Client: The target is a DUF2750 domain-containing protein: MRYEPYQDEYAAVPTMTDEELLEYFLYRILETDEIWGLKDGPIWQTRKIGGQTTLPVWPFKRFAEEAAVGEWQHCKPAADSMEYFIYRTLNKLAAQNAMIDIMPRTSGAGCLITPQRLLTILENTMHSGEYTLED

The starting minibinder is: RREARRERLRGNPRLRRAMAQFFIRLLRRLLARAGDEETRAGYRNLVVHLLEDAVFTPAEIEAIVAAAES

This is the structural model for those sequences.
Amino acid sequence: MRYEPYQDEYAAVPTMTDEELLEYFLYRILETDEIWGLKDGPIWQTRKIGGQTTLPVWPFKRFAEEAAVGEWQHCKPAADSMEYFIYRTLNKLAAQNAMIDIMPRTSGAGCLITPQRLLTILENTMHSGEYTLED
Amino acid sequence: RREARRERLRGNPRLRRAMAQFFIRLLRRLLARAGDEETRAGYRNLVVHLLEDAVFTPAEIEAIVAAAES
């Protein structure tokens, strides 16, 4: 069963600081095991922020669907498992010198973070919590 | 499996402490915006649901909610 955000998560997210968005994203994906983005056909939709390729991500499908407007209106939500995100997606983004945009909002970016830093945070959290990735 | 992941999260006291502090901050912000008691009760119930999802005990949840309302 897929998670849906509670009604008041929708209300709270726009008021969060960048650090709060990162913490919120972290704790929700540890529970859901789903990192959502948008795809244009087989390709993850990105955008340029400050000249850098940047991948938007969300912890829920519904958030990604709501972001599929304007220039992204043709995109469809898609997700990685946390294992695939950590061991495939983040490495690919690092090799491309890409950034990750956690929880972008209508007004602009959410929390911008390097794939290397996000990988470190996720690995430390999983190690400390006895969380084990499954094949 | 979601249940197995929740059990593993239960065994991480640093993460649980961080989650508790985040939810205290979240509820405080929501209550600051609430215009009536019905809305405040709704926000309180939301945070209770989030903490239950994170496998906090009823006693822990009550303490967290009380801290946010103080």
């Amino acid at each position: 069963m897929r998670y849906e955000p509670y009604q008041d998560e929708y209300a709270a997210v726009p008021t969060m600081t960048d650090e709060e968005l990162l913490e919120y994203f972290l704790y929700r994906i540890l529970e859901t095991d789903e990192i959502w983005g948008l795809k244009d056909g087989p390709i993850w939709q990105t955008r340029k922020i400050g000249g850098q390729t940047t991948l938007p991500v969300w912890p829920f499908k519904r958030f990604a669907e709501e972001a599929a407007v304007g220039e992204w209106q043709h995109c469809k939500p898609a997700a990685d498992s946390m294992e695939y995100f950590i061991y495939r997606t983040l490495n690919k983004l690092a090799a491309q010198n890409a950034m990750i945009d956690i929880m972008p909002r209508t007004s602009g970016a959410g929390c911008l973070i390097t794939p290397q830093r996000l990988l470190t945070i996720l690995e430390n959290t999983m190690h400390s919590g006895e969380y084990t990735l499954e094949d | 499996r979601r249940e197995a992941r929740r059990e593993r999260l239960r065994g991480n006291p640093r993460l649980r402490r961080a989650m508790a502090q985040f939810f205290i901050r979240l509820l405080r912000r929501l209550l600051a915006r609430a215009g009536d008691e019905e809305t405040r009760a709704g926000y309180r119930n939301l945070v209770v649901h989030l903490l239950e999802d994170a496998v906090f005990t009823p006693a822990e949840i009550e303490a967290i909610v009380a801290a946010a309302e103080s």

Consultant: All structures and binding effects discussed here are computed predictions, not laboratory measurements.

Client: In the first round, is binding gained or reduced with the binder edit M19A?

Consultant: Neither; predicted binding is about unchanged. In helix 2, alanine rests against target Y27 as methionine does. The pose shifts, adding a hydrogen bond from the backbone of binder L50 to that tyrosine but losing salt bridges to target E20 and E31. These changes may offset each other. The starting design remains the current lead.

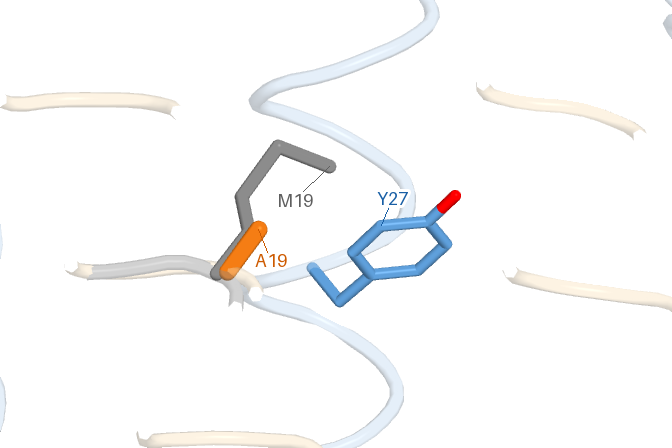
M19A beside target Y27, with the old binder laid onto the new pose, the old side chain gray, the new one orange and the target blue. Throughout, dashed lines are the polar contacts of just the one model drawn; some don't hold up in repeat predictions, and the text doesn't count them.

Client: Does N12V/A67R give better affinity than the current lead has?

Consultant: Yes, far better predicted affinity, and both edits carry forward. In a binder loop, N12 touches target G129, while valine also reaches target L133, a plausible hydrophobic pairing. Position 67 in helix 4 has no lasting contact either way. Binder R29 gains contact with target E20 and a hydrogen bond to the target's T15 backbone. Neither edit can be credited alone.

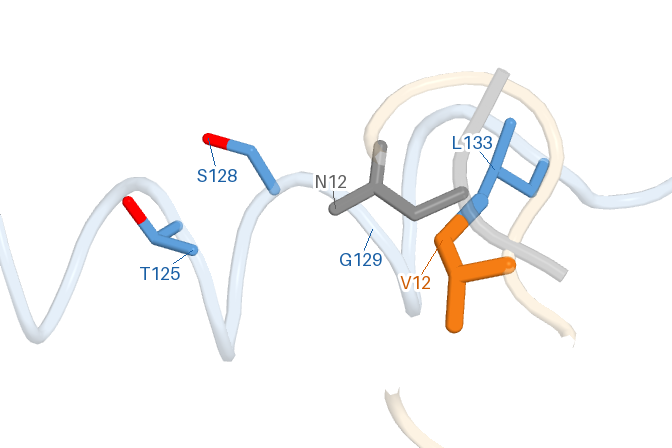
N12V with target T125, S128, G129 and L133.

Client: Where does L9Y/F22R/R29L land relative to the current lead?

Consultant: Far below it in predicted binding. L9Y in helix 1 loses a faint contact with target L30. In helix 2, F22 lies against target E20, E23, Y24 and Y27; arginine keeps Y27, touches target L26, and forms a salt bridge with E23 and a hydrogen bond with T125. R29L gives up its bonds to target T15 and E20, leaving a greasy side chain against acidic E19 and E20. That mismatch may hurt, but simultaneous edits and a shifted pose obscure the cause.

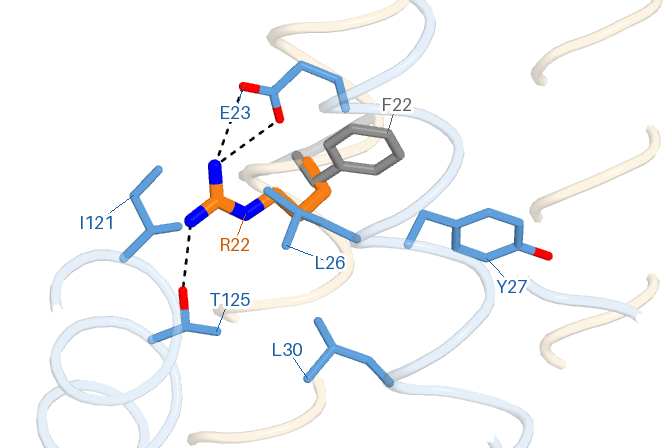
F22R with target E23, L26, Y27 and T125, the old binder laid onto the new pose.

Client: My colleague thinks R14L binds more poorly than the current lead. Is that true?

Consultant: Yes, the prediction is far poorer. R14 in helix 2 only grazes target S128, Y131 and T132, yet with leucine the binder cannot be placed reliably. A long, polar side chain may suit this spot, though such light contacts do not explain so large a loss.

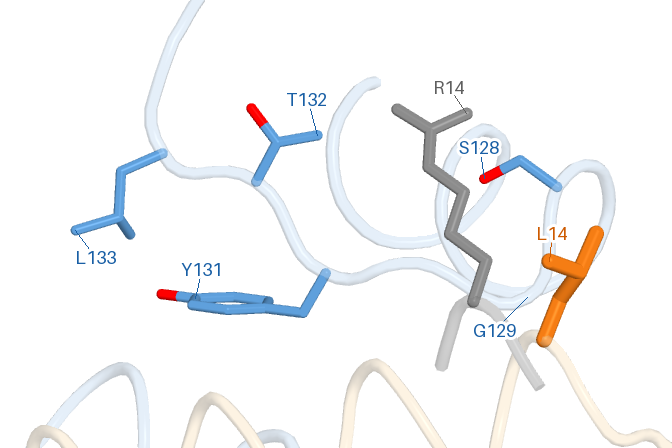
R14L with target S128, G129, Y131 and T132.

Client: True or false: with A18V, the binder no longer binds as well as the current lead.

Consultant: True, it is predicted to bind far less well. A18 in helix 2 just brushes target Y27, and the valine variant has no dependable binding arrangement. Valine is bulkier and less comfortable in helices, so crowding or helix strain is a possible cause.

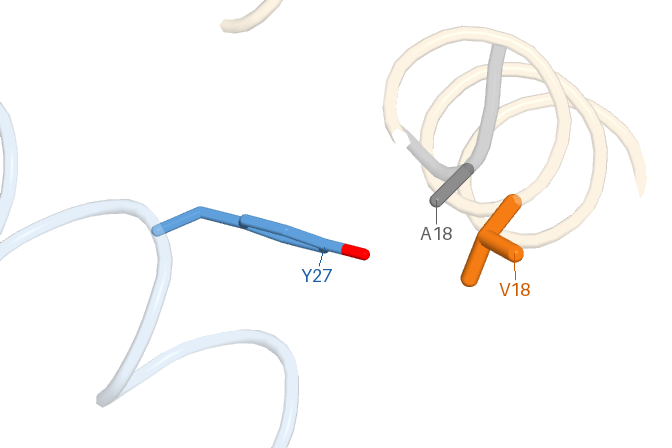
A18V beside target Y27.

Client: What is the net effect of R2K/R8Y/R14V?

Consultant: A net loss in predicted binding. In helix 1, R2 forms a salt bridge with target E34 and a hydrogen bond to the target's T32 backbone, whereas lysine merely skims target Y3. Position 8 makes no stable contact before or after, and V14 settles against target S128 and G129. The lost polar bonds may matter, as may replacing R14 again, but this round cannot separate them.

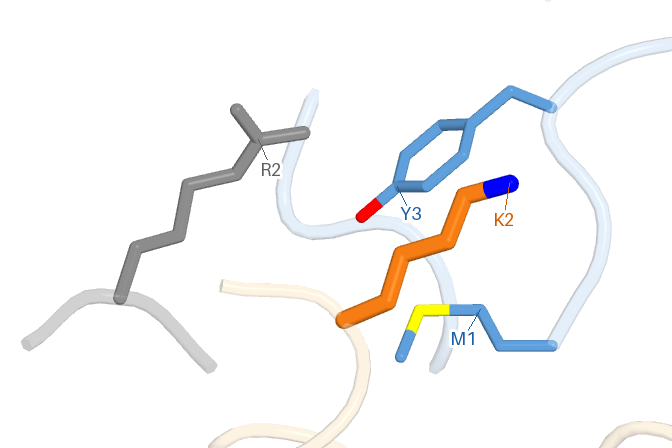
R2K with target M1 and Y3, the old binder laid onto the new pose.

Client: Is binding gained or reduced with F23A?

Consultant: Gained, by prediction, and this becomes the current lead. F23 in helix 2 has no persistent target contact, but alanine meets target Y27 in a shifted pose. Binder M19 gains target L30 and E31, while binder F22 trades target E20, E23 and Y24 for L26. Removing the bulky ring probably lets the helix seat differently around the tyrosine.

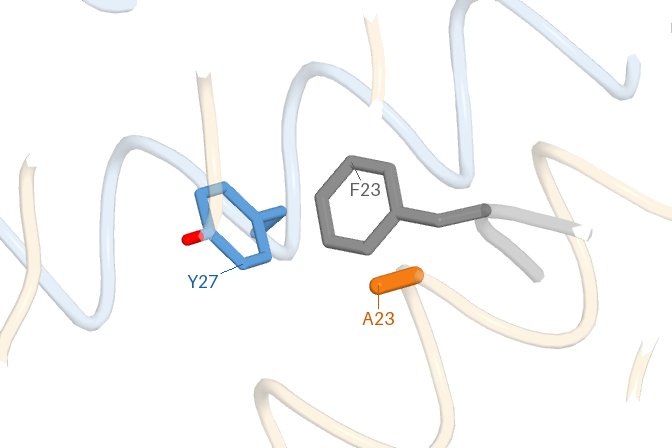
F23A beside target Y27.

Client: Does F22V give better affinity than the current lead has?

Consultant: Yes, better modelled affinity, so it carries forward. The helix 2 phenylalanine touches target L26, Y27, L30 and Y131; valine touches target E23, L26 and Y27. Binder R25 gains a hydrogen bond to target T125, and binder L26 reaches target E23. A compact hydrophobic residue seems to preserve packing while letting its neighbours approach.

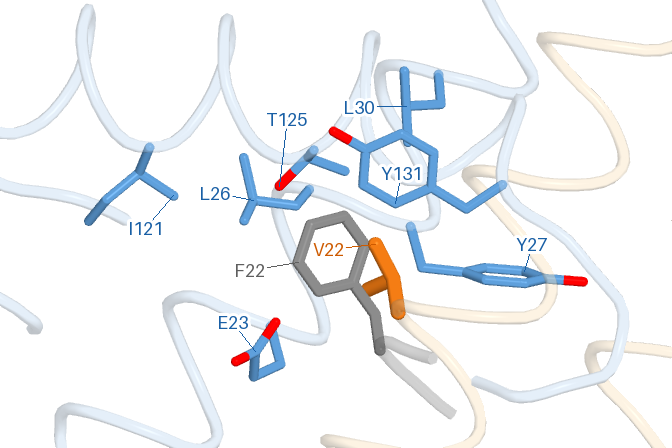
F22V with target E23, L26, Y27, L30 and Y131.

Client: Where does A23V/L30F/R67A land relative to the current lead?

Consultant: On par in predicted binding, so the current lead stays. In helix 2, V23 keeps alanine's contact with target Y27, and F30 adds target M16 to leucine's contact with E20. In helix 4, R67A removes a salt bridge to target D135. Gains and losses may cancel, or each may matter little.

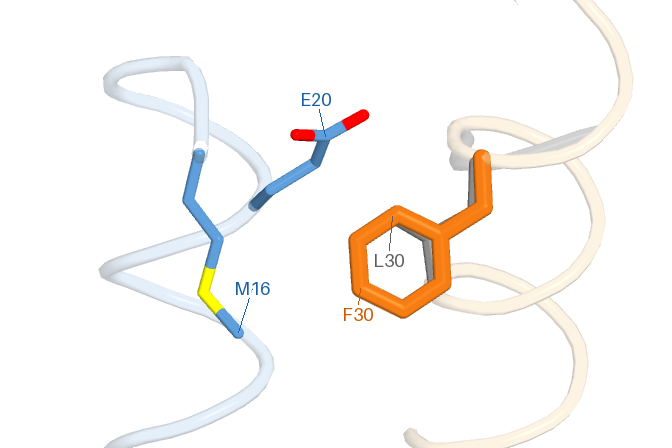
L30F with target M16 and E20.

Client: My colleague expects N45S to bind more poorly than the current lead. Do you agree?

Consultant: No, computed binding is comparable, and the edit is not kept in this round. Neither asparagine nor serine at this helix 3 position holds a target contact here, which fits the lack of change.

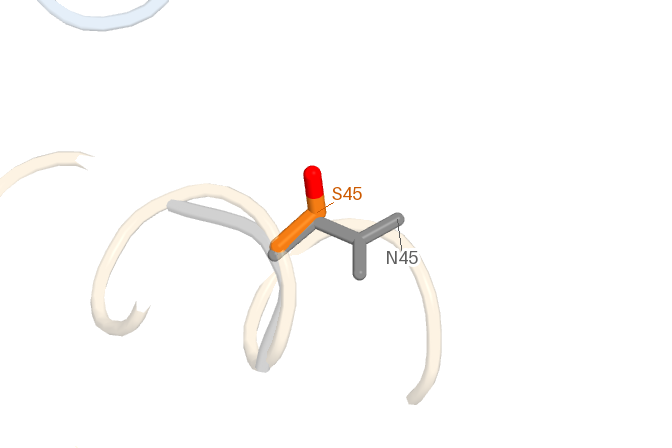
N45S, with no target residue close enough to draw.

Client: True or false: with R25N, the binder no longer binds as well as the current lead.

Consultant: False; it is expected to bind about as well. R25 in helix 2 makes a salt bridge with target E23 and a hydrogen bond with T125. Asparagine instead leans on target Y131 and hydrogen-bonds to it, which may compensate. The current lead keeps arginine.

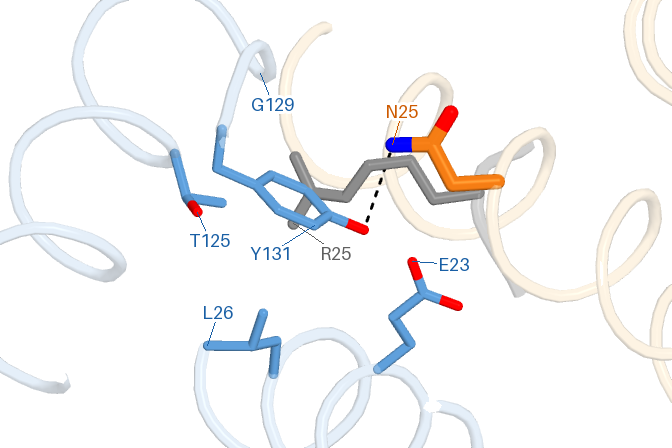
R25N with target E23, T125 and Y131.

Client: What is the net effect of R25K?

Consultant: Essentially none on predicted binding, so arginine stays. Lysine exchanges target E23 and T125 for contact with Y131, a hydrogen bond to the L133 backbone and a salt bridge with D135. This part of the target apparently offers alternative partners to different polar side chains.

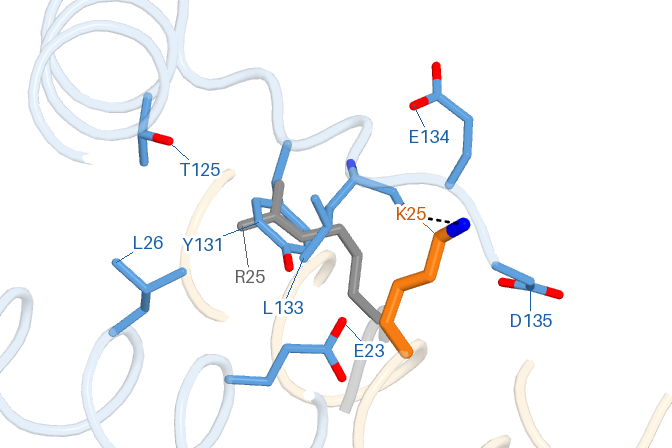
R25K with target E23, T125, Y131, L133 and D135.

Client: Is binding gained or reduced with R1S/R29S/N45S?

Consultant: Gained in the prediction, and all three edits enter the current lead. At the binder's tip, R1S drops contact with target M1. In helix 2, R29S exchanges a salt bridge with target E23 for a hydrogen bond with E20. In helix 3, S45 now hydrogen-bonds to target D8, and elsewhere binder R14 bonds to the target's H127 backbone. Small hydroxyl groups may suit these acidic partners, but N45S alone is neutral, and no single edit earns the credit.

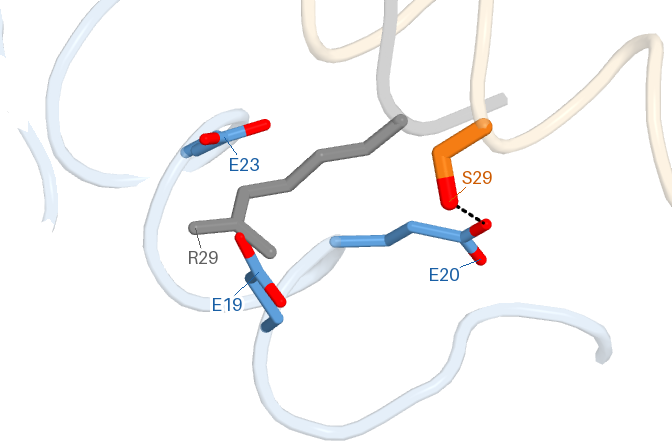
R29S with target E19, E20 and E23.

Client: Does R5Q/A23K/R25L give better affinity than the current lead has?

Consultant: No, far poorer predicted affinity, with no trustworthy placement of the binder. In the current lead, R5 in helix 1 pairs with target E34, R25 pairs with target E19 and E23, and A23 sits against target Y27. Removing those salt bridges could hurt, as could forcing a long, charged lysine into alanine's space.

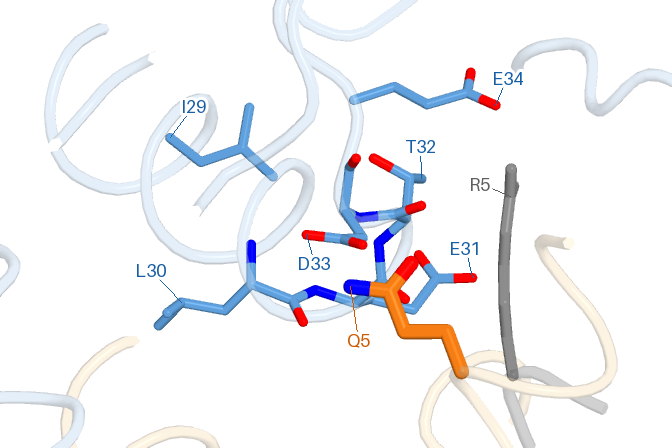
R5Q with target T32, D33 and E34, the variant laid onto the earlier design's pose.

Client: Where does M19F/Q21K/R33Y land relative to the current lead?

Consultant: Far below it in modelled binding, and no convincing complex emerges. All three sit in helix 2. Beforehand, M19 lies across target Y27, L30 and E31, Q21 hydrogen-bonds to the target's Y131 backbone, and R33 bonds to the target's T15 backbone and acidic E20. A rigid ring may fit worse than flexible methionine, and tyrosine cannot replace a salt bridge, but the individual costs are unknown.

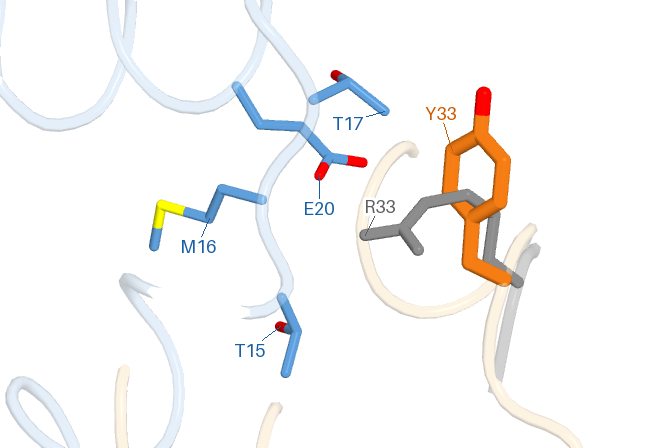
R33Y with target T15, T17 and E20, the variant laid onto the earlier design's pose.

Client: My colleague thinks V12N binds more poorly than the current lead. Is that so?

Consultant: No, predicted binding is comparable, and valine stays. Neither residue in this loop maintains a target contact now. Whatever valine contributes in the earlier pose, it appears dispensable in this one.

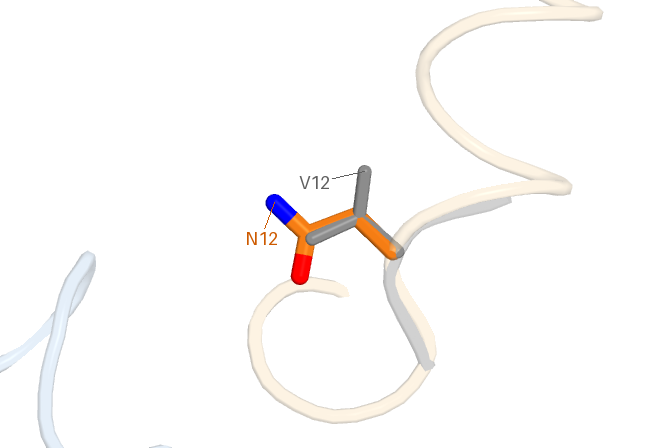
V12N, with no target residue close enough to draw.

Client: Which design ranks best overall?

Consultant: The one carrying R1S/N12V/F22V/F23A/R29S/N45S/A67R, with a confidently modelled interface and far better predicted binding than the start: SREARRERLRGVPRLRRAMAQVAIRLLRSLLARAGDEETRAGYRSLVVHLLEDAVFTPAEIEAIVARAES

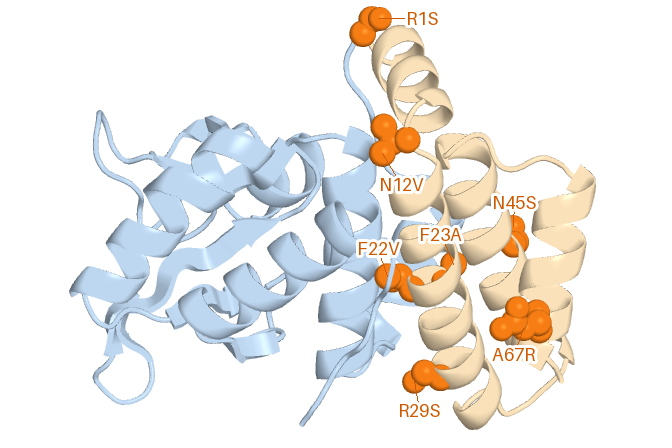
The final complex, with the target pale blue, the binder pale orange and side chains that differ from the start as orange spheres.

Client: What does this target want from a binder?

Consultant: The predictions favor compact hydrophobic side chains on helix 2 around target Y27. Binder V22 and A23 have the clearest support, each from a single edit, with M19 packing alongside. They also favor keeping alanine at 18 and arginine at 14.

Around that centre, they favor polar and positive partners for the target's acids: binder R5 for E34, R25 for E19 and E23, S29 and R33 for E20, and S45 for D8. Position 25 also accepts asparagine or lysine. On helix 3, binder L46, H49, L50, L51 and D53 cover target Y6, D8, Y24, Y27 and R28, though no round tests those positions.

The predictions argue against valine at 18, leucine at 14 and phenylalanine at 22 or 23. Less certainly, since the evidence comes from combined edits, they discourage long charged residues at 22 or 23, and hydrophobic or aromatic replacements at 25, 29 and 33, which face the target's acidic patch.